The target is a DUF1934 domain-containing protein from Lachnospiraceae: MKVKMTMHTRQKYDGDLDSFVLEHSGVLMQRGEQFLLSYFQEGVHHGMKLYPTEGRLEIIRNWKEEEKLLYEGGVRWKVDYETEVGVLPLEFDTAEVDFRNVDFSRGQGEIRLYYTLFQFGQKVAETELSIAISPYSE

The starting binder is a nanobody (VHH) of 116 residues: EVKLVESGGGLVQPGGSLRLSCAASGSTFIIDLMGWYRQTPGKQRDLVADILSDGEIDYGDSVKGRFTISRDNTKNTVYLQMNSLKPEDTAVYYCYGLDAFEGDYWGQGTQVTVSS

Co-folded model of the target and the binder:
Amino acid sequence: MKVKMTMHTRQKYDGDLDSFVLEHSGVLMQRGEQFLLSYFQEGVHHGMKLYPTEGRLEIIRNWKEEEKLLYEGGVRWKVDYETEVGVLPLEFDTAEVDFRNVDFSRGQGEIRLYYTLFQFGQKVAETELSIAISPYSE
Amino acid sequence: EVKLVESGGGLVQPGGSLRLSCAASGSTFIIDLMGWYRQTPGKQRDLVADILSDGEIDYGDSVKGRFTISRDNTKNTVYLQMNSLKPEDTAVYYCYGLDAFEGDYWGQGTQVTVSS
């Protein structure tokens, strides 16, 4: 099913507040009990695995397991993130993954992530990411 | 436009083996999910197996342990190795693909017949 997704990121970094919005179109599918969302962001292919019952979200850049970002309450996830200038060690200390008004079989739902971002082992930001999903009709 | 091209179907004796192949042409990126469904007349298409581009596999219960799915992401090609074939495996086997642009794709199907 084609869907529209809107990602609102709100970050607090050392007294500074940043907010930005990204909009994508993608394809949401049900695979047994699993929900998957496939989309492109700035030309880069992403897969999203949705686990509303477990309160878990996974975002996998280029479908490469080593680039997986895992969000689940109480989990501190580490990933070596490739950039144009080298490998950036990231950590995501997730307080909560909140699935709201979910009906993914109808292409609807909202996910809110609350996490602390670390780079090179140092806290750099507190982040709220809101992901709104709705049916896409041209 | 992405097109799915199947090969490898045919007639085989019970206990025999076949290998199906399906190549996706016309794509400039890795197809997210590729797999196989099968259909007998008057019934819905049933999942045989699928595989995500990250290697995560799902099998239908009736084929688990007998069939093996694999893919080559560089060729956007999926394979189904079917061993210990039974008359109940007789069906039209359809290649299936999913991407972020067009959603789902279906092949034309290939007949597999298991009969002595």

The site lies mostly on the target's strands, where Val27, Met29, Leu36 and Phe40 offer nonpolar surface, Ser38 and His45 offer hydrogen bonds, and Arg31 and Lys49 carry positive charge. A target loop adds Asn62, Trp63 and Glu65. All three of the nanobody's binding loops, CDR1, CDR2 and CDR3, reach the site.

Numbering is sequential along each chain and follows no antibody scheme; from here on, residues are the binder's unless marked as the target's. All structures and binding effects described are predicted by computation, not measured at the bench.

## Mutant 1: Asp58Tyr and Phe101Gly

Asp58 in CDR2 only grazes target Arg31, while Phe101 in CDR3 rests on target Phe40 and makes a backbone hydrogen bond to target Lys2. Carrying Asp58Tyr and Phe101Gly, the binder is predicted to attach less firmly than the starting design, which stays the best design so far. No reliable bound structure emerges, so contacts cannot tell us which edit is responsible.

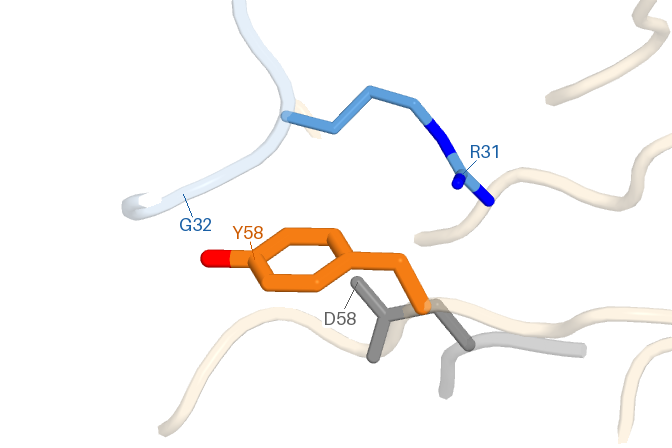
Asp58Tyr is shown with the old side chain in gray, the new one in orange, and target Arg31 and Gly32 in blue. The close-ups each come from a single predicted structure, whose polar contacts are dashed; the text follows the consensus of the predictions, so the two can differ.

## Mutant 2: Ser53Phe and Glu56Asp

In CDR2, Ser53 lies against target Trp63. Glu56 forms salt bridges with target Arg31 and Lys49, a backbone hydrogen bond to that arginine, and a hydrogen bond to target Gln34. The predicted effect of Ser53Phe with Glu56Asp is strongly favorable, and this becomes the best design so far.

Phe53 still meets the tryptophan, and Asp56 keeps everything but the glutamine bond. Ile30 gains contact with target His45 and Asn62, and Asp50 now nestles against target Arg31. An aromatic ring probably covers tryptophan better than serine does, though the shorter acid may also help the loop settle.

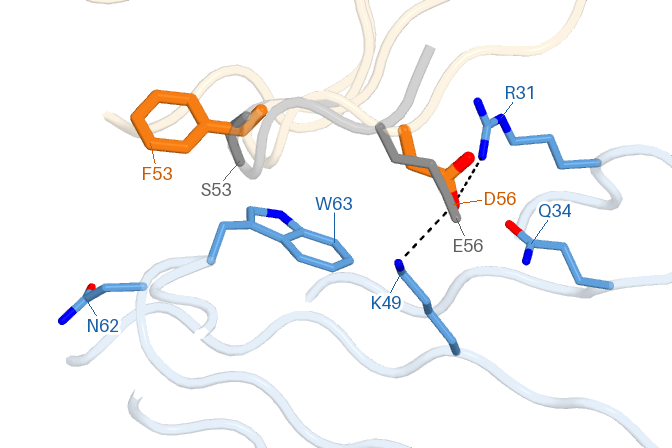
Ser53Phe and Glu56Asp are shown with target Arg31, Gln34, Lys49 and Trp63.

## Mutant 3: Leu98Asp and Phe101Gly

Leu98 in CDR3 covers target Val27 and Met29; Phe101 now only brushes target Lys2 and Phe40. The Leu98Asp, Phe101Gly variant is predicted to lose much affinity relative to the best design so far.

Asp98 reaches only the methionine, Gly101 has no lasting contact, and Ile30 and Leu33 lose packing. Placing a charge on a nonpolar patch is a likely cost, although glycine could also loosen the loop.

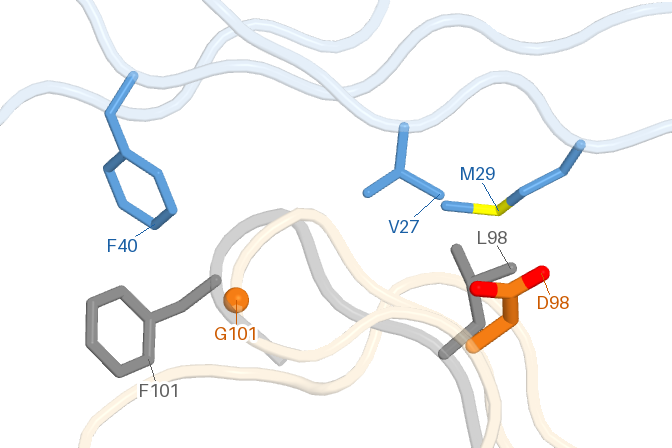
Leu98Asp and Phe101Gly are shown with target Val27, Met29 and Phe40.

## Mutant 4: Asp50Glu and Phe53Tyr

Asp50 in CDR2 both presses against target Arg31 and pairs with its charge, and Phe53 sits on target Trp63. With Asp50Glu and Phe53Tyr, the binder is expected to attach less firmly.

Glu50 keeps the salt bridge but loses the close packing, while Tyr53 stays on the tryptophan. The longer acid may fit less neatly, but a cost from the new hydroxyl cannot be excluded.

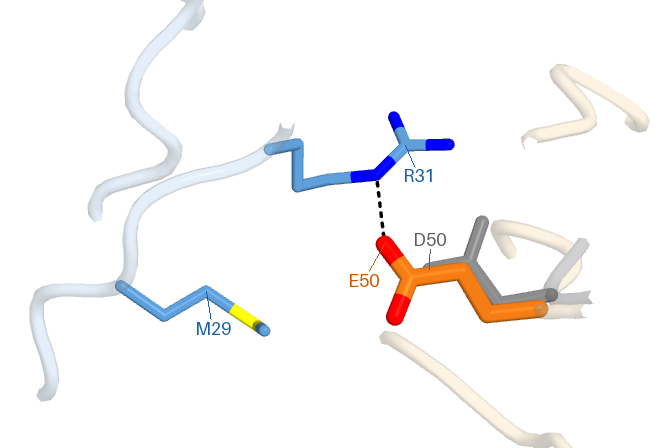
Asp50Glu is shown with target Met29 and Arg31.

## Mutant 5: Ile57Thr, Asp99Leu and Ala100Val

Ile57 in CDR2 skims target Arg31, and Asp99 in CDR3 skims target Val27 and Ser38. Ala100 fits against target Ser38, Tyr39 and Phe40, with a backbone hydrogen bond to the serine. The computed effect of the three edits is strongly unfavorable.

Val100 adds contact with target His45 but loses the hydrogen bond; Thr57 and Leu99 remain marginal. Branched valine may hold the backbone away from the strand, though the other edits could share the blame.

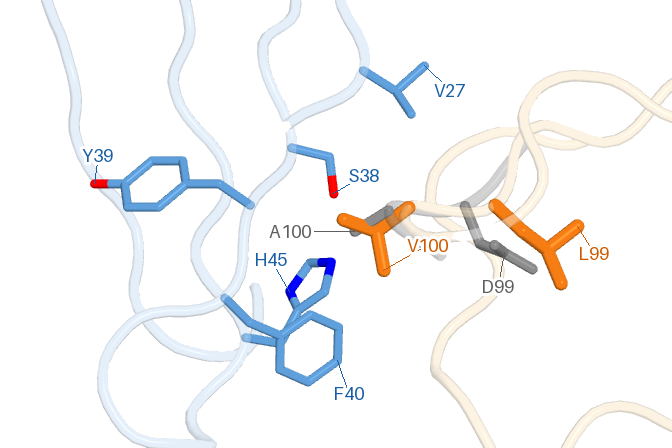
Asp99Leu and Ala100Val are shown with target Val27, Ser38, Tyr39, Phe40 and His45.

## Mutant 6: Leu52Phe and Phe101Ile

Leu52 in CDR2 sits among target Arg31, Leu36 and Trp63, while Phe101 lightly touches target Lys2 and Phe40. The Leu52Phe, Phe101Ile variant is predicted to lose affinity.

Ile101 settles on target Phe40. Phe52 contacts target Leu36 and Lys49 but leaves the arginine and tryptophan, and Asp32 loses its hydrogen bond to that tryptophan. The larger ring seems to disturb the fit of its neighbors.

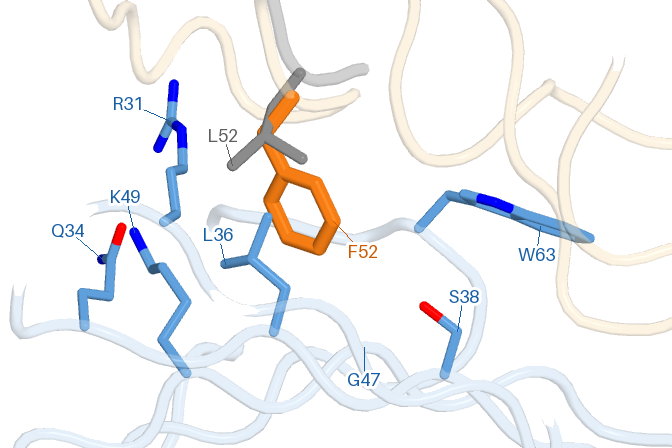
Leu52Phe is shown with target Arg31, Leu36, Lys49 and Trp63.

## Mutant 7: Phe53Ser and Asp99Leu

Phe53 lies on target Trp63, and Asp99 scarcely reaches target Val27 and Ser38. Carrying Phe53Ser and Asp99Leu, the binder is predicted to attach far less firmly.

The mutant cannot be placed on the target with confidence. The result fits a useful role for the ring at 53, but Asp99Leu also appears in mutant 5 and may carry its own cost.

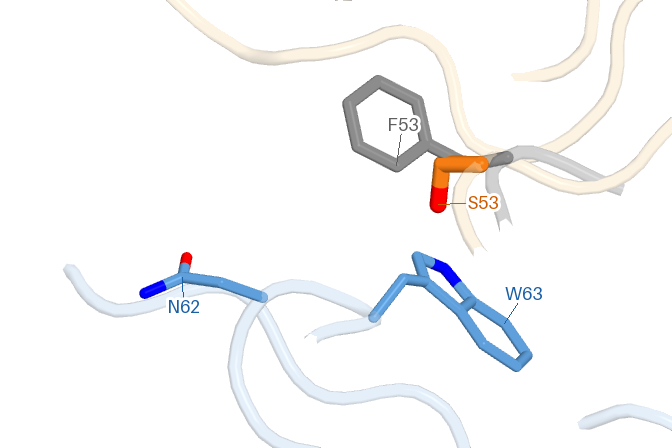
Phe53Ser is shown with target Asn62 and Trp63.

## Mutant 8: Leu52Gly and Tyr96Phe

Leu52 contacts target Arg31, Leu36 and Trp63, and Tyr96 in CDR3 leans on target Met29. The modelled effect of Leu52Gly with Tyr96Phe is strongly unfavorable.

There is no dependable structure to inspect. Removing leucine's side chain plausibly leaves a gap in the interface, although the lost tyrosine hydroxyl may matter too.

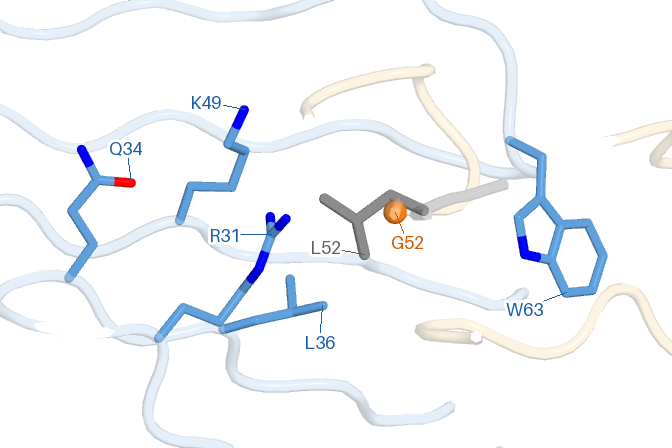
Leu52Gly is shown with target Arg31, Leu36 and Trp63.

## Mutant 9: Ile30Ala and Asp32Gln

In CDR1, Ile30 touches target His45 and Asn62, and Asp32 hydrogen-bonds to target Ser38, His45 and Trp63. The Ile30Ala, Asp32Gln variant is expected to lose a great deal of affinity.

Its bound position is uncertain, so any reason rests on chemistry. Alanine offers less nonpolar surface, and the longer, neutral glutamine may not reproduce aspartate's hydrogen bonds.

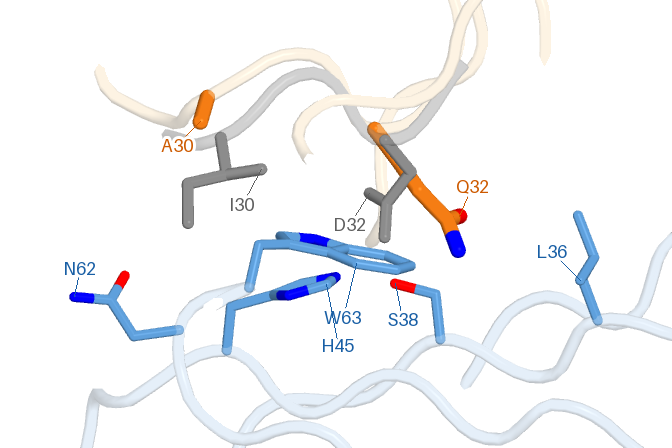
Ile30Ala and Asp32Gln are shown with target Ser38, His45, Asn62 and Trp63.

## Mutant 10: Ile30Leu and Ala100Trp

Ile30 meets target His45 and Asn62, and Ala100 lies close along target Ser38, Tyr39 and Phe40. With Ile30Leu and Ala100Trp, the binder is predicted to hold on far less firmly.

Trp100 loses the tyrosine contact and the backbone bond to the serine. Leu30 moves to target Trp63, and Leu33, Asp50 and Leu52 each lose packing. Such scattered changes suggest that the binder shifts, perhaps to accommodate the bulk at 100.

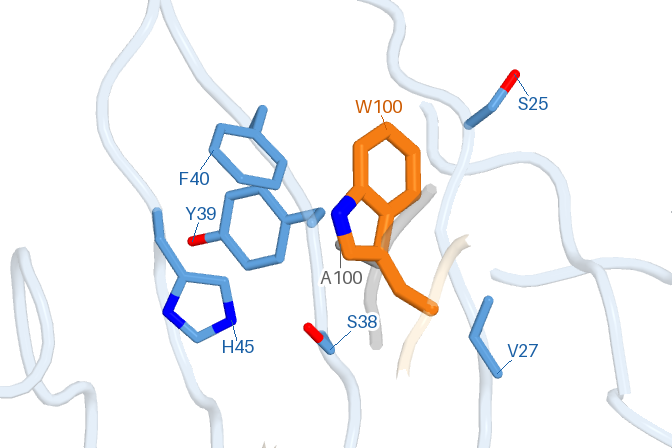
Ala100Trp is shown with target Ser38, Tyr39 and Phe40.

## Mutant 11: Gly55Asp, Asp58Tyr and Glu102Asn

Gly55 in CDR2 has no stable target contact, Asp58 grazes target Arg31 and Gly32, and Glu102 in CDR3 grazes target Lys2. The predicted effect of the three edits is favorable, and all pass into the best design so far.

Tyr58 now lies against the arginine and glycine, and framework Leu47 gains contact with target Met29 and Arg31, while Leu33 leaves that arginine. Asp55 and Asn102 make no lasting contact. Tyrosine is the likeliest contributor, since aromatic rings pack well on arginine, but it is not tested alone. If it does help, Phe101Gly or the different background may explain mutant 1.

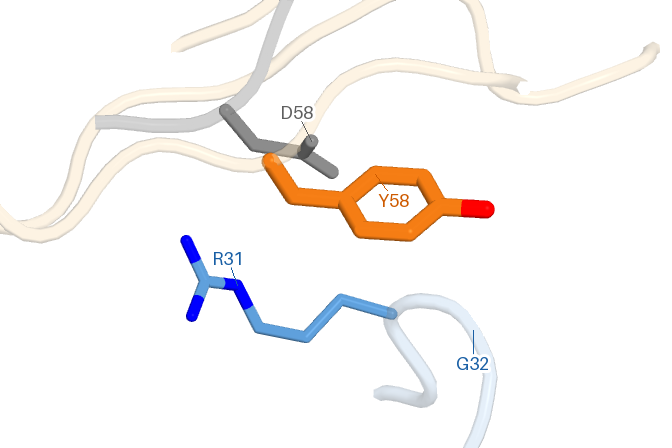
Asp58Tyr is shown with target Arg31 and Gly32.

## Mutant 12: Leu52Tyr and Phe53Gly

Leu52 touches target Arg31 and shares target Trp63 with Phe53. The Leu52Tyr, Phe53Gly variant is predicted to lose affinity relative to the best design so far.

Tyr52 reaches target Leu36, Lys49 and Trp63 and hydrogen-bonds to target Ser38. However, Gly53 hardly meets the tryptophan, and Asp32 loses its bond to it. The new contacts apparently do not repay these losses.

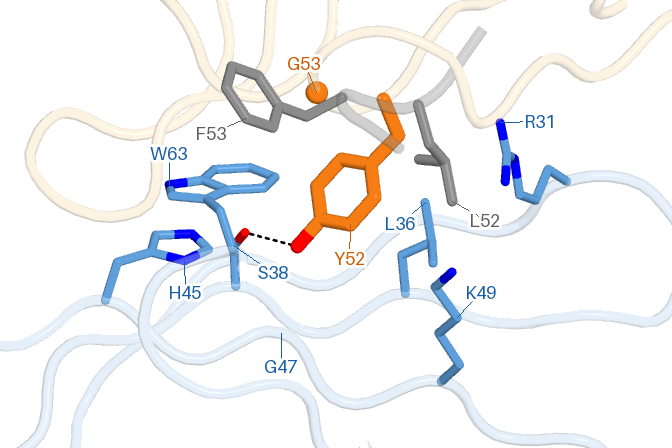
Leu52Tyr and Phe53Gly are shown with target Leu36, Ser38, Lys49 and Trp63.

## Mutant 13: Ala100Val and Asn102Lys

Ala100 holds its backbone bond to target Ser38 beside target Tyr39 and Phe40; Asn102 has no steady partner on the target. Carrying Ala100Val and Asn102Lys, the binder is expected to attach less firmly.

Valine again gains target His45 and loses the bond, and Phe29 leaves target Phe40. Crowding at 100 is a plausible cause, though Lys102 also brings a like charge near target Lys2.

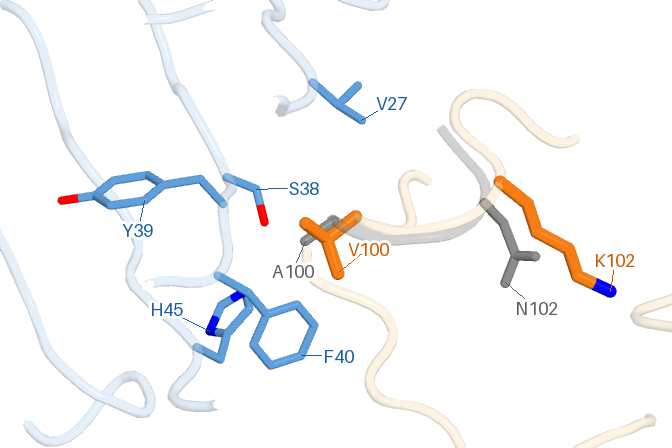
Ala100Val and Asn102Lys are shown with target Ser38, Tyr39, Phe40 and His45.

## Mutant 14: Asp54Asn and Ala100Val

Asp54 in CDR2 forms a salt bridge with target Lys49 and touches target Trp63, close to the like charge of target Glu65. Ala100 lies along target Ser38 to Phe40. The computed effect of Asp54Asn with Ala100Val is strongly unfavorable.

Asn54 hydrogen-bonds to the glutamate but gives up the salt bridge, and Val100 again lacks the backbone bond. The steeper drop than in mutant 13 suggests that the bridge is worth more than relief from repulsion.

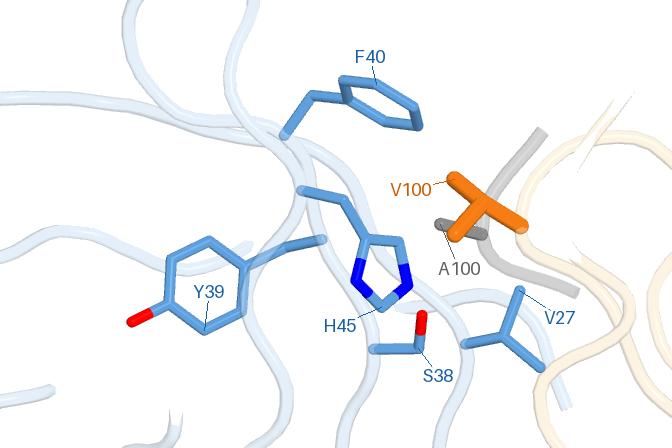
Ala100Val is shown with target Ser38, Tyr39 and Phe40.

## Mutant 15: Phe53Ser and Ile57Thr

Phe53 rests on target Trp63, and Ile57 only brushes target Arg31. The Phe53Ser, Ile57Thr variant is predicted to lose affinity.

Both new residues keep those partners, but Phe29 leaves target Phe40 and Leu33 leaves target Leu36. Together with mutants 2 and 7, this suggests that serine covers the tryptophan less effectively than phenylalanine.

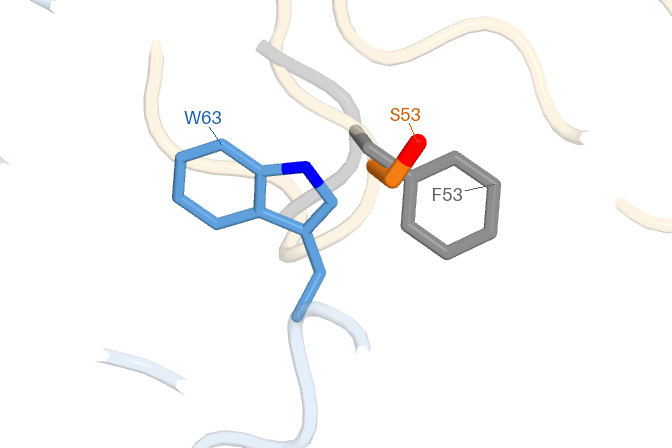
Phe53Ser is shown with target Trp63.

## Mutant 16: Met34Ile and Asp104Glu

Met34 in CDR1 makes no lasting target contact, and Asp104 in CDR3 just reaches target Met1. Carrying Met34Ile and Asp104Glu, the binder is predicted to attach more firmly, making it the best design so far.

Glu104 hydrogen-bonds to the backbone of target Met1, probably thanks to its extra length. Ile34 still has no steady contact, but it could help indirectly.

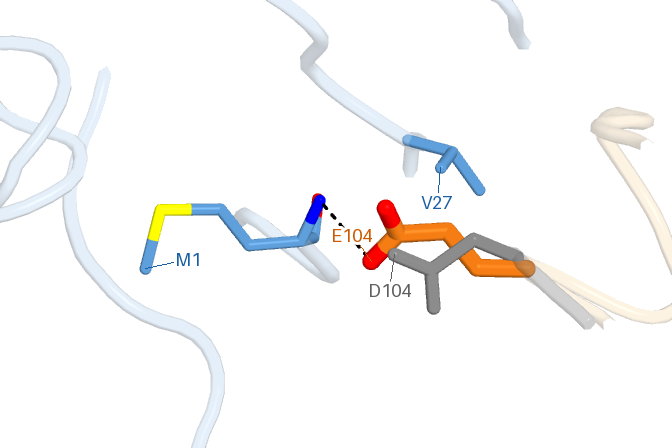
Asp104Glu is shown with target Met1 and Val27.

## Mutant 17: Asp32Glu and Asp99Pro

Asp32 hydrogen-bonds to target Ser38, His45 and Trp63, while Asp99 skims target Val27 and Ser38. The predicted effect of Asp32Glu with Asp99Pro is strongly unfavorable.

Glu32 loses the tryptophan bond, Pro99 has no stable contact, and Phe29 and Ile30 lose their former partners. The longer acid may displace CDR1, and proline may distort CDR3.

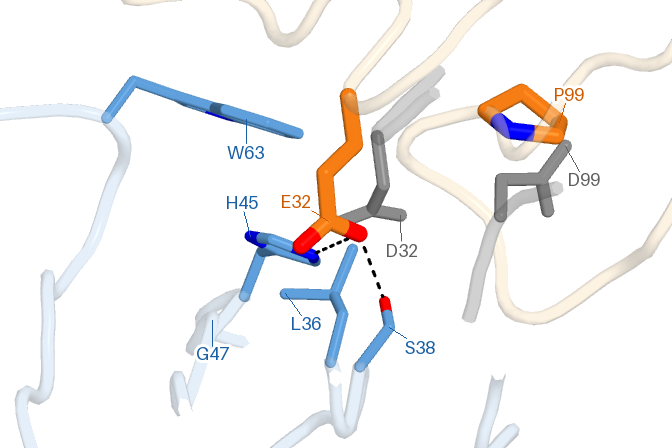
Asp32Glu and Asp99Pro are shown with target Leu36, Ser38, His45 and Trp63.

## The resulting design

The best design overall is mutant 16, which carries Met34Ile, Ser53Phe, Gly55Asp, Glu56Asp, Asp58Tyr, Glu102Asn and Asp104Glu. It is predicted to bind far better than the starting design, and its interface is modelled with confidence.

Its sequence is: EVKLVESGGGLVQPGGSLRLSCAASGSTFIIDLIGWYRQTPGKQRDLVADILFDDDIYYGDSVKGRFTISRDNTKNTVYLQMNSLKPEDTAVYYCYGLDAFNGEYWGQGTQVTVSS

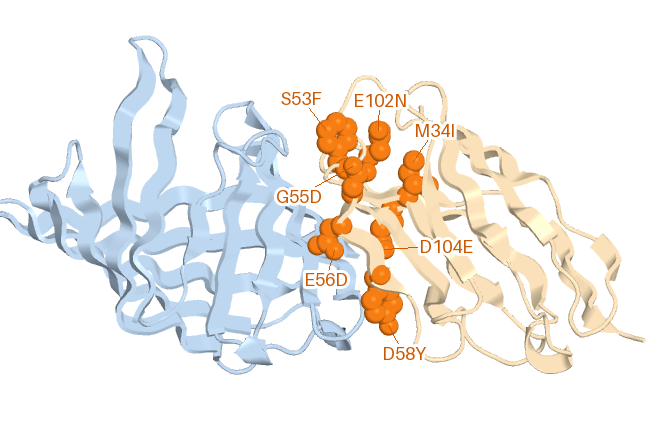
The whole complex is shown with the target in pale blue, the binder in pale orange, and side chains that differ from the start as orange spheres.

## What this target wants

Because edits always come in groups, each preference is an inference. The predictions favor aspartates at binder positions 50, 54 and 56, facing target Arg31 and Lys49, and another at 32 to bond with target Ser38, His45 and Trp63. At 104, the longer glutamate appears useful for reaching the backbone of target Met1.

For packing, they favor Phe53 on target Trp63, Tyr58 on target Arg31, and a medium-sized leucine at 52 touching both target residues. Nonpolar Leu98 suits target Val27 and Met29, Ile30 suits target His45 and Asn62, and small Ala100 permits the backbone bond to target Ser38.

The predictions argue against extra bulk at 100, a ring or glycine at 52, a small residue at 53, an acid at 98, longer side chains at 32 or 50, and removing the charge at 54. Asp99 and Phe101 also deserve caution: they make little contact, yet every mutant that replaces either is predicted to bind less well.